Substitutions in a Modelled Antibody Fv against a TetR Family Regulator Domain

The target was a TetR family transcriptional regulator C-terminal domain-containing protein from Gammaproteobacteria, and the sequence used may be a single domain of it. Regulators of this family are typically DNA-binding proteins that respond to small molecules. The binder was an antibody Fv, with residues numbered sequentially along each chain. Every structure and every outcome reported here was computed; no binding was measured in the laboratory.

Target sequence: MLCQGKCIAVTHGAKVADLSETMRLALKRGTRGIIGRLAQAIEAGMADGSLSIKGSAHDNAESLYQLWLGASVMVKIGRTTHPFEIAMKTTRQILHLSA

Starting design, heavy then light chain: VH: EVKLEESGGGLVQPGGSMKLSCVASGISFMLIGISWVRQSPEKGLEWVAEISMELLGSATHYAASVKGRFTISRDDSKSSVYLQMNNLRPEDTGIYYCTTRLSLFSDEVYWGQGTSLTVSS VL: DIVLTQSPASLAVSLGQRATISCRASESVDYYGENYLNWFQQRPGQPPKLLIYAADELESGVPARFSGSGSGTDFSLNIHPMEEDDTAMYFCQQDYNLKWTFGGGTKLEIK

Predicted complex (target, then binder):
Amino acid sequence: MLCQGKCIAVTHGAKVADLSETMRLALKRGTRGIIGRLAQAIEAGMADGSLSIKGSAHDNAESLYQLWLGASVMVKIGRTTHPFEIAMKTTRQILHLSA
Amino acid sequence: EVKLEESGGGLVQPGGSMKLSCVASGISFMLIGISWVRQSPEKGLEWVAEISMELLGSATHYAASVKGRFTISRDDSKSSVYLQMNNLRPEDTGIYYCTTRLSLFSDEVYWGQGTSLTVSS
Amino acid sequence: DIVLTQSPASLAVSLGQRATISCRASESVDYYGENYLNWFQQRPGQPPKLLIYAADELESGVPARFSGSGSGTDFSLNIHPMEEDDTAMYFCQQDYNLKWTFGGGTKLEIK
């Protein structure tokens, strides 16, 4: 069974960890790659002064990825982009972005 | 299906200007960063510029060879990235590709078909 | 800037044999256990096509006769068995940082 944003909202007893081992490893690899690239982008923004953070770029990248994943799920559930507006507000606070 | 499509290339005299466009479809544009890469026989593949997604401040970065002459911008309402190229030189001649820099929900890399720029008298 | 040195610049390989292309980076492209080194194929008149990412991960739809290996600064692209359709230019690229750099390319042909 493929989990694409339905697993938590529509299946009461199903777990993400019950995916096939092949699917689980593919999701793990893809997620790690995205978080690494996001961390690289955060480091570049620190170097050029366009953002700043507390803690490591990689930890912040993990946190932001999780935030935006949750926002994406909520957009699908609510059929509205309001969760992206809230995620953006929080992201600007975490990265100290100018408004 | 994700697609990137460049346009706006052509022939221009040295010192002239040109604007390239890259239109994305099949992907959530606000959640991707875009880079321009050019190719010439003399220099091969060369990164030119990038613009990050809005959640990273839509930050722009340029190769030293084009800084001050080129401006990258994005219009998320049109799913488009632009490369304004001013004071063009013969060494700017090449095929210009747009490609994804970072996508928040995909680890796949997408390249456009390219648009040709010739800077010649 | 991270300089990528490809070798050889040109390679001729008999059908069915093994082609090996190397790429050496001037500094490590490892970040949190991932090697940010990619391989592209380019046929005449076409854009670059991604073959291998993260040093050894095969891109979707790419034949299994392509493989990548290496870590840190030394990387290889391997093609076995060599097929007629594999005649092309091959480039390594690092995306370790914003300032992407590319190798000079390797022209691969049938011997």

The modelled site was mostly helical and had two characters. The heavy chain covered a largely hydrophobic surface. Its Met30, Leu31, Leu55, Leu104 and Phe105 gathered around target Trp68, while Leu56 and Leu102 reached target Leu38. The light chain faced a more polar, basic surface. Its Glu34, Asp56, Glu57 and Asp95 formed salt bridges with target Arg32, Arg29 and Arg37, and its Tyr31 hydrogen-bonded to target Glu43. Each design below was compared with the running best at that point, and its substitutions were kept only if it took that place.

The first design combined heavy L55M in CDR-H2, heavy S103L in CDR-H3 and light D95E in CDR-L3. The modelled interface improved, and all three substitutions were carried forward. Leu55 had touched target Trp68, Met88 and Thr91; Met55 kept these and added Leu64. Residue 103 only grazed target Ile34 before and after. Glu95 preserved the salt bridge with target Arg37 but lost a backbone hydrogen bond to Gln40. Methionine, hydrophobic like leucine, probably suited the surface around Trp68, although the gain belonged to the three changes together.

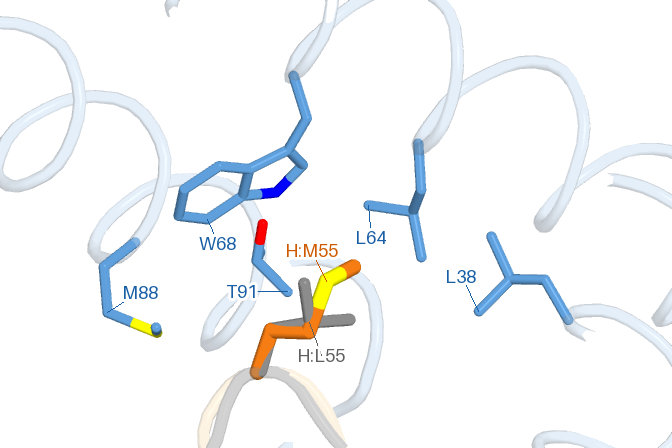
Heavy L55M, with the old side chain in gray, the new one in orange and target residues Leu38, Leu64, Trp68, Met88 and Thr91 in blue. Here and below, any dashes link polar atoms that lie close in one sampled model; the discussion ignores those that don't recur across predictions.

The next design paired heavy L31V in CDR-H1 with heavy L104Y in CDR-H3. Predicted affinity fell, and the running best stayed in place. Leu31 had rested on target Leu2 and Trp68, but the shorter Val31 kept only Leu2. Leu104 had also covered Trp68, whereas Tyr104 merely grazed Ile34 and Tyr65. The loss of two hydrophobic contacts with Trp68 probably contributed, though the design did not separate the two positions.

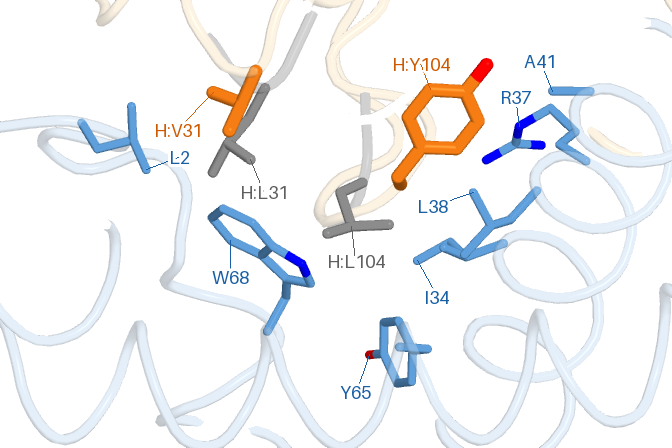
Heavy L104Y and heavy L31V, with target residues Leu2, Ile34, Arg37, Leu38, Ala41, Tyr65 and Trp68.

Heavy M55I and heavy L104I were then tested together. Predicted affinity was essentially unchanged, so neither was adopted. Ile55 held on to target Trp68 and Met88 but gave up Leu64 and Thr91, while Ile104 remained against Trp68 as Leu104 had. Hydrophobic character at both positions may have mattered more than the exact shape of the side chain.

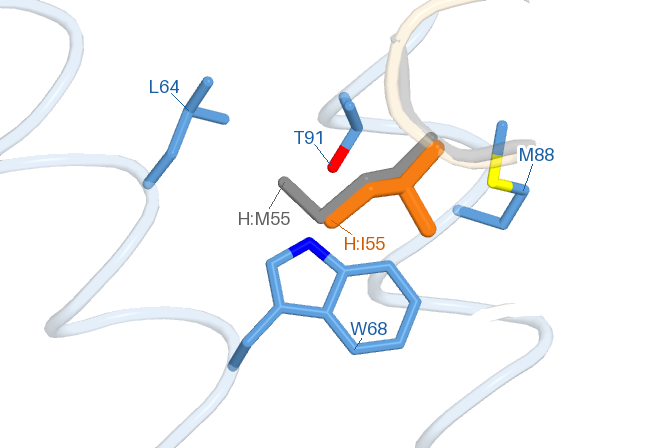
Heavy M55I, with target residues Leu64, Trp68, Met88 and Thr91.

Four light-chain substitutions followed: Y31H and Y36S in CDR-L1, and Y96E and L98K in CDR-L3. The modelled interface deteriorated, and the running best was retained. Tyr31 had contacted target Gly36, Ala39, Gln40 and Glu43, with a hydrogen bond to Glu43; His31 touched only Gln40. Ser36 lost all the contacts of Tyr36, including a hydrogen bond to the backbone of Gly33, and residue 96 lost its backbone hydrogen bond to Gln40. Lys98 did gain a salt bridge with target Asp48. The lost tyrosine contacts probably outweighed that gain, but no single change could be blamed.

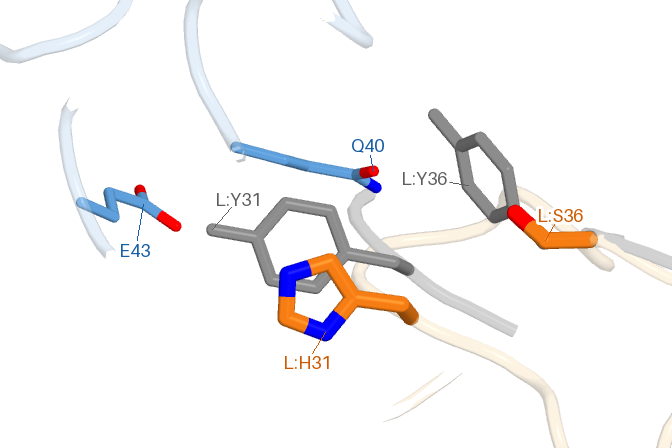
Light Y31H and light Y36S, with the old binder laid onto the new pose and target residues Gln40 and Glu43.

Heavy M30A in CDR-H1 was combined with heavy L56F in CDR-H2. Predicted affinity fell sharply, and both were dropped. Met30 had covered target Trp68 and Phe84, and Ala30 reached neither. Phe56, by contrast, extended the contact of Leu56 with target Leu38 to Ala41, Ile42 and Leu95. Alanine was probably too small to replace methionine, yet the size of the fall was not fully explained by the contacts, and a cost from the bulkier Phe56 could not be excluded.

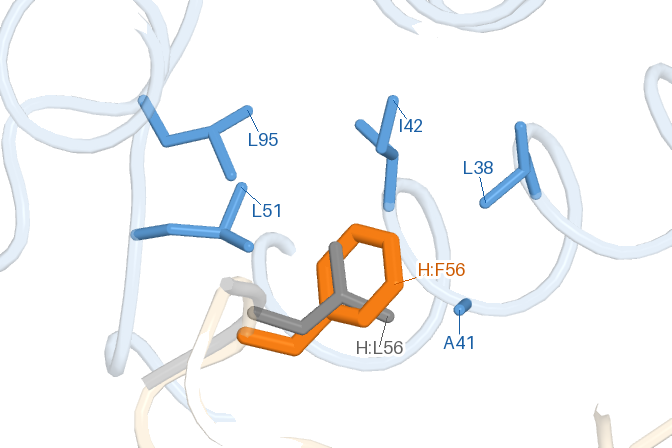
Heavy L56F, with target residues Leu38, Ala41, Ile42, Leu51 and Leu95.

Another design carried heavy L104F with light Y31S and Y32H in CDR-L1 and light S60Y in CDR-L2. It ranked below the running best, which therefore stood. Phe104 kept Trp68 and added target Leu38 and Tyr65, and Tyr60 found Lys6 where Ser60 had touched nothing. Ser31, however, lost every contact of Tyr31, and His32 lost the contact of Tyr32 with target His58. The combined loss of two tyrosine contacts may have outweighed the added aromatic surface.

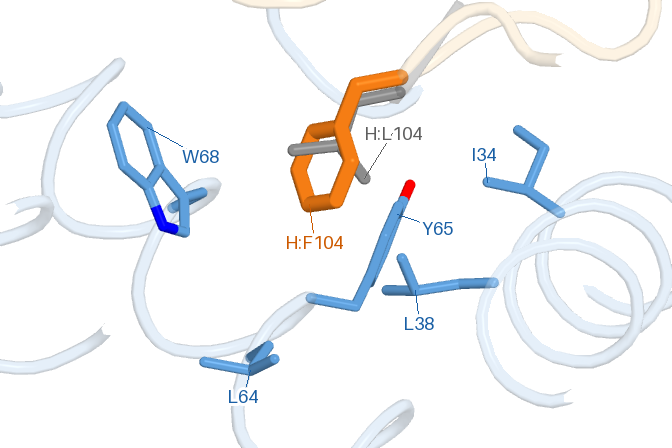
Heavy L104F, with target residues Ile34, Leu38, Leu64, Tyr65 and Trp68.

Heavy G26A in CDR-H1, heavy F105S in CDR-H3 and light Y36L were introduced together. The modelled interface became worse, and none was kept. Phe105 had spanned target Leu2, Cys7, Val10, Tyr65, Trp68 and Leu69, whereas Ser105 only brushed Ile34. Ala26 lost a backbone hydrogen bond to target Gln4, and Leu36 lost all the contacts of Tyr36. A small, polar serine was probably a poor substitute for phenylalanine on this hydrophobic surface, though the three effects remained entangled.

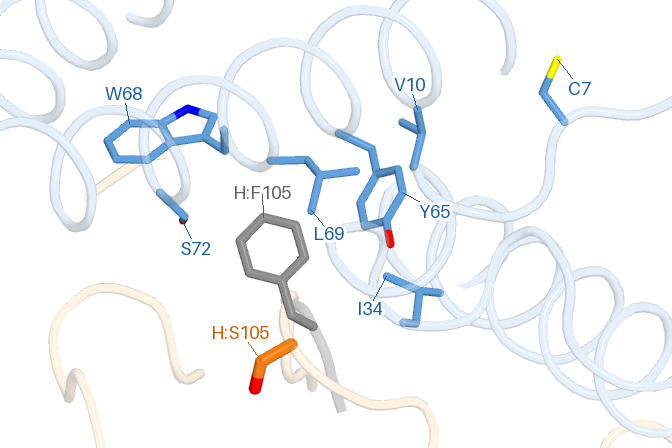
Heavy F105S, with target residues Cys7, Val10, Ile34, Tyr65, Trp68, Leu69 and Ser72.

Light Y31S, E34R and Y96L formed the next design. It matched the running best closely and was not adopted. Glu34 had paired with target Arg29 and Arg32. Arg34 instead hydrogen-bonded to the backbone of Arg29 and lay against Gly33, with its like charge close to Arg37. Ser31 again lost the contacts of Tyr31, while Leu96 kept the backbone hydrogen bond to Gln40. New heavy-chain contacts, including a hydrogen bond from Arg101 to Gln40, may have offset these losses.

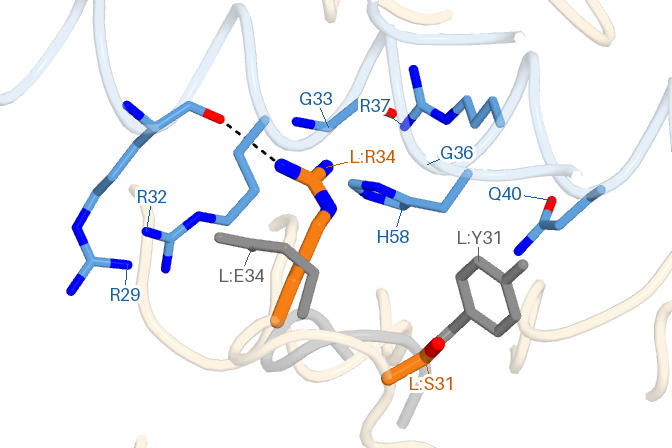
Light E34R and light Y31S, with target residues Arg29, Arg32, Gly33, Gly36, Arg37, Gln40 and His58.

Heavy L102F in CDR-H3 was joined with light E34V. Predicted affinity rose, and both substitutions entered the running best. Phe102 stayed on target Arg37 but left Leu38. Val34 gave up the salt bridges with Arg29 and Arg32 while still touching Arg32 and Gly33. The light Asp56 salt bridge with Arg29 also disappeared, whereas the side chain of light Tyr36 gained a hydrogen bond to the backbone of Arg37. The contacts did not readily explain why losing so much charge pairing coincided with a gain, nor which substitution was responsible.

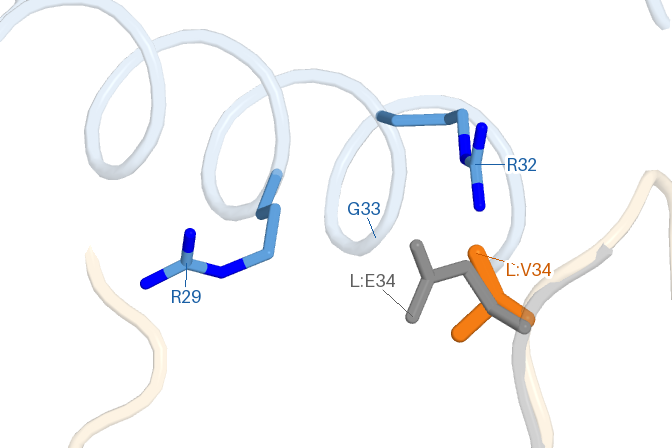
Light E34V, with target residues Arg29, Arg32 and Gly33.

Heavy E54P in CDR-H2, heavy L103K and D107V in CDR-H3, and light Y96R came next. Predicted affinity held level, and the running best was left as it was. Pro54 lost the salt bridge of Glu54 with target Arg92, and Val107 lost that of Asp107 with Arg37 but remained against Ile34. Lys103 still only grazed Ile34, and Arg96 kept the backbone hydrogen bond to Gln40. Valine's hydrophobic match with Ile34 may have helped to compensate for the lost charge pairs.

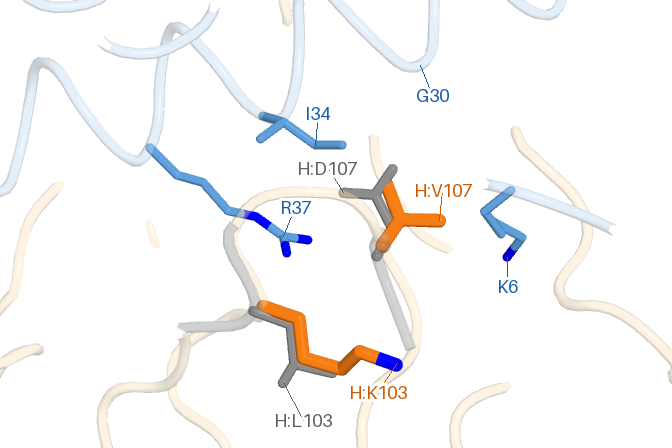
Heavy D107V and heavy L103K, with target residues Lys6, Gly30, Ile34 and Arg37.

Four heavy-chain substitutions were then combined: M30I, E54P, R101S and D107I. The modelled interface improved, and all four were carried forward. Ile30 moved from target Trp68 to Phe84, and Ile107 kept Ile34 without the salt bridge to Arg37. Pro54 again lost the pairing with Arg92, and residue 101 had no lasting contact in either form. Met55 newly met Leu38, and Leu56 met Ala41. Added hydrophobic contact was a plausible source of the gain, but the share of each substitution was unresolved.

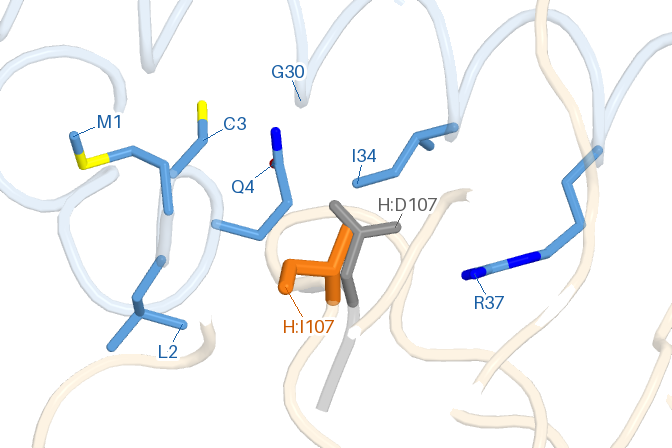
Heavy D107I, with target residues Met1, Leu2, Cys3, Gln4, Gly30, Ile34 and Arg37.

The following design bore heavy S101A and F102D with light Y31E and L98N. Predicted affinity dropped steeply, and the running best was unchanged. Asp102 lost the contacts of Phe102 with target Arg37 and Leu38. Glu31 hydrogen-bonded to Gln40 but stood close to Glu43, and Asn98 lost the contact of Leu98 with Ala41. Residue 101 remained without contact. Repulsion between the like charges of Glu31 and target Glu43 may have contributed, although the changes were not isolated.

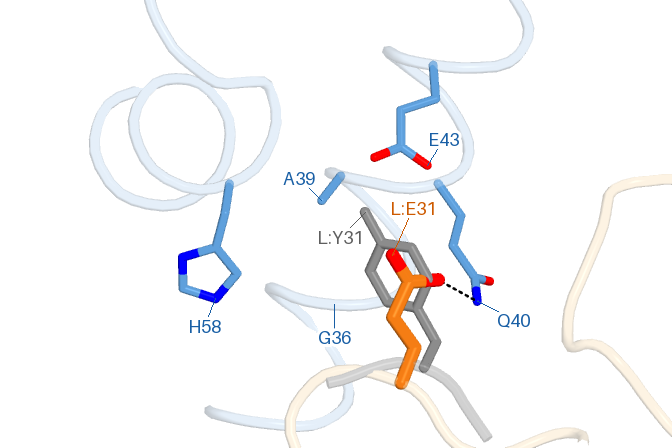
Light Y31E, with target residues Gly36, Ala39, Gln40, Glu43 and His58.

Light V34I, Y36R and L98Q were tested as a set. The outcome was a near tie, and nothing was carried forward. Ile34 stayed on target Arg32 as Val34 had. Arg36 retained the hydrogen bond to the backbone of Gly33 and gained another to Gln40, despite its like charge near Arg37. Gln98 only skimmed Gln40, Ala41 and Ala44. The hydrogen bonds of Arg36 may have balanced its unfavourable charge.

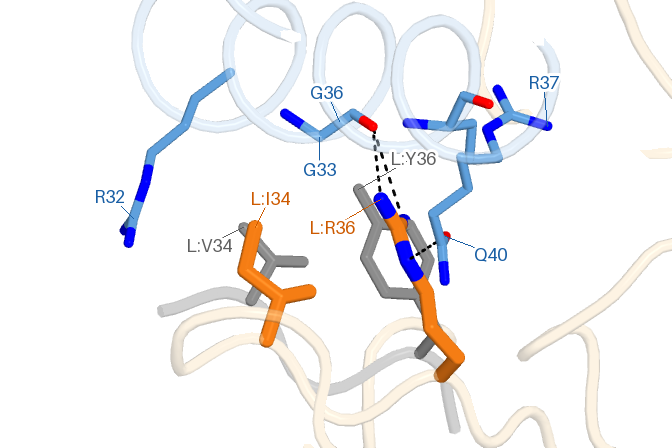
Light Y36R and light V34I, with target residues Arg32, Gly33, Gly36, Arg37 and Gln40.

Heavy L31K was paired with light Y36F. The modelled interface deteriorated badly, and the running best remained. Leu31 had covered target Trp68 and Phe84; Lys31 merely grazed Phe84. Phe36 still lay on Gly36 and Arg37 but, without a hydroxyl, lost both hydrogen bonds to the backbones of Gly33 and Arg37. Charged lysine was probably ill suited to the aromatic surface, but the two losses could not be weighed separately.

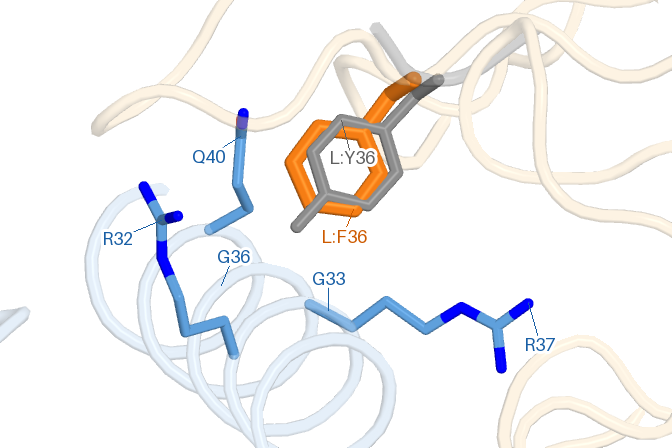
Light Y36F, with target residues Arg32, Gly33, Gly36, Arg37 and Gln40.

Heavy G57L in CDR-H2 was combined with light Y53R in the framework and light N97D in CDR-L3. Predicted affinity fell, and the three were set aside. Leu57 made fuller contact with target Leu97 than Gly57 had, and residue 53 touched nothing in either form. Asp97 lost the backbone hydrogen bond to Gln40. Elsewhere, heavy Ile107 left Ile34 and light Leu98 left Ala41. These losses may have outweighed the contact gained by Leu57.

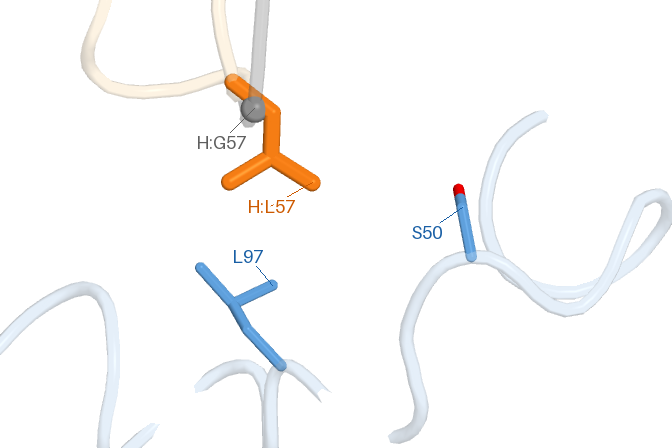
Heavy G57L, with target residues Ser50 and Leu97.

The overall best was therefore the design that carried heavy M30I, E54P, L55M, R101S, L102F, S103L and D107I with light E34V and D95E. Its predicted affinity was far above that of the starting design.

Final design, heavy then light chain: VH: EVKLEESGGGLVQPGGSMKLSCVASGISFILIGISWVRQSPEKGLEWVAEISMPMLGSATHYAASVKGRFTISRDDSKSSVYLQMNNLRPEDTGIYYCTTSFLLFSIEVYWGQGTSLTVSS VL: DIVLTQSPASLAVSLGQRATISCRASESVDYYGVNYLNWFQQRPGQPPKLLIYAADELESGVPARFSGSGSGTDFSLNIHPMEEDDTAMYFCQQEYNLKWTFGGGTKLEIK

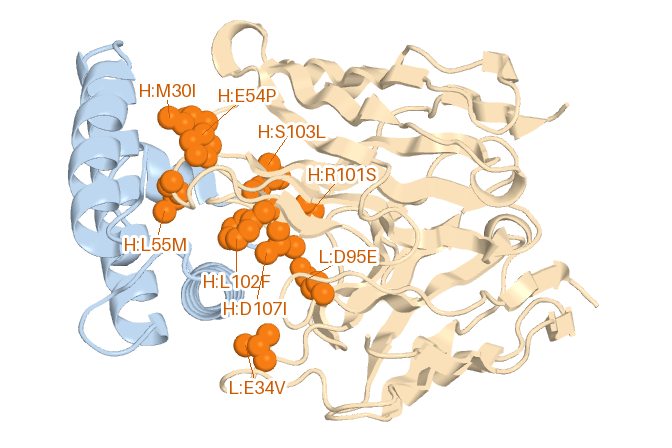
The whole final complex, with the target in pale blue, the binder in pale orange and the side chains that differ from the start as orange spheres.

Taken together, the predictions favoured a hydrophobic heavy chain against target Trp68, Leu38, Phe84 and Ile34. Leucine served best at heavy 31, and leucine or isoleucine at 104. Methionine or isoleucine suited 55, and phenylalanine was favoured at 105. Isoleucine at 30 and 107 and phenylalanine at 102 belonged to improved designs, but always in company. Alanine at 30, lysine at 31, aspartate at 102 and serine at 105 all appeared in designs that lost ground, as did the bulkier Phe56.

On the light chain, the predictions favoured tyrosine at 31, near Gln40 and Glu43, although one design with serine there held level. Position 36 appeared to need a side chain able to hydrogen-bond to the target backbone: tyrosine did so, and arginine was tolerated. An acid at 95 kept its pairing with Arg37 throughout the improved designs. Charge was less clearly required at 34, where valine accompanied a gain and isoleucine a tie, or at heavy 54, where proline was tolerated. The main things to avoid were small or charged residues on the Trp68 surface and an added acid beside Glu43, with the caution that most of these substitutions were never tested alone.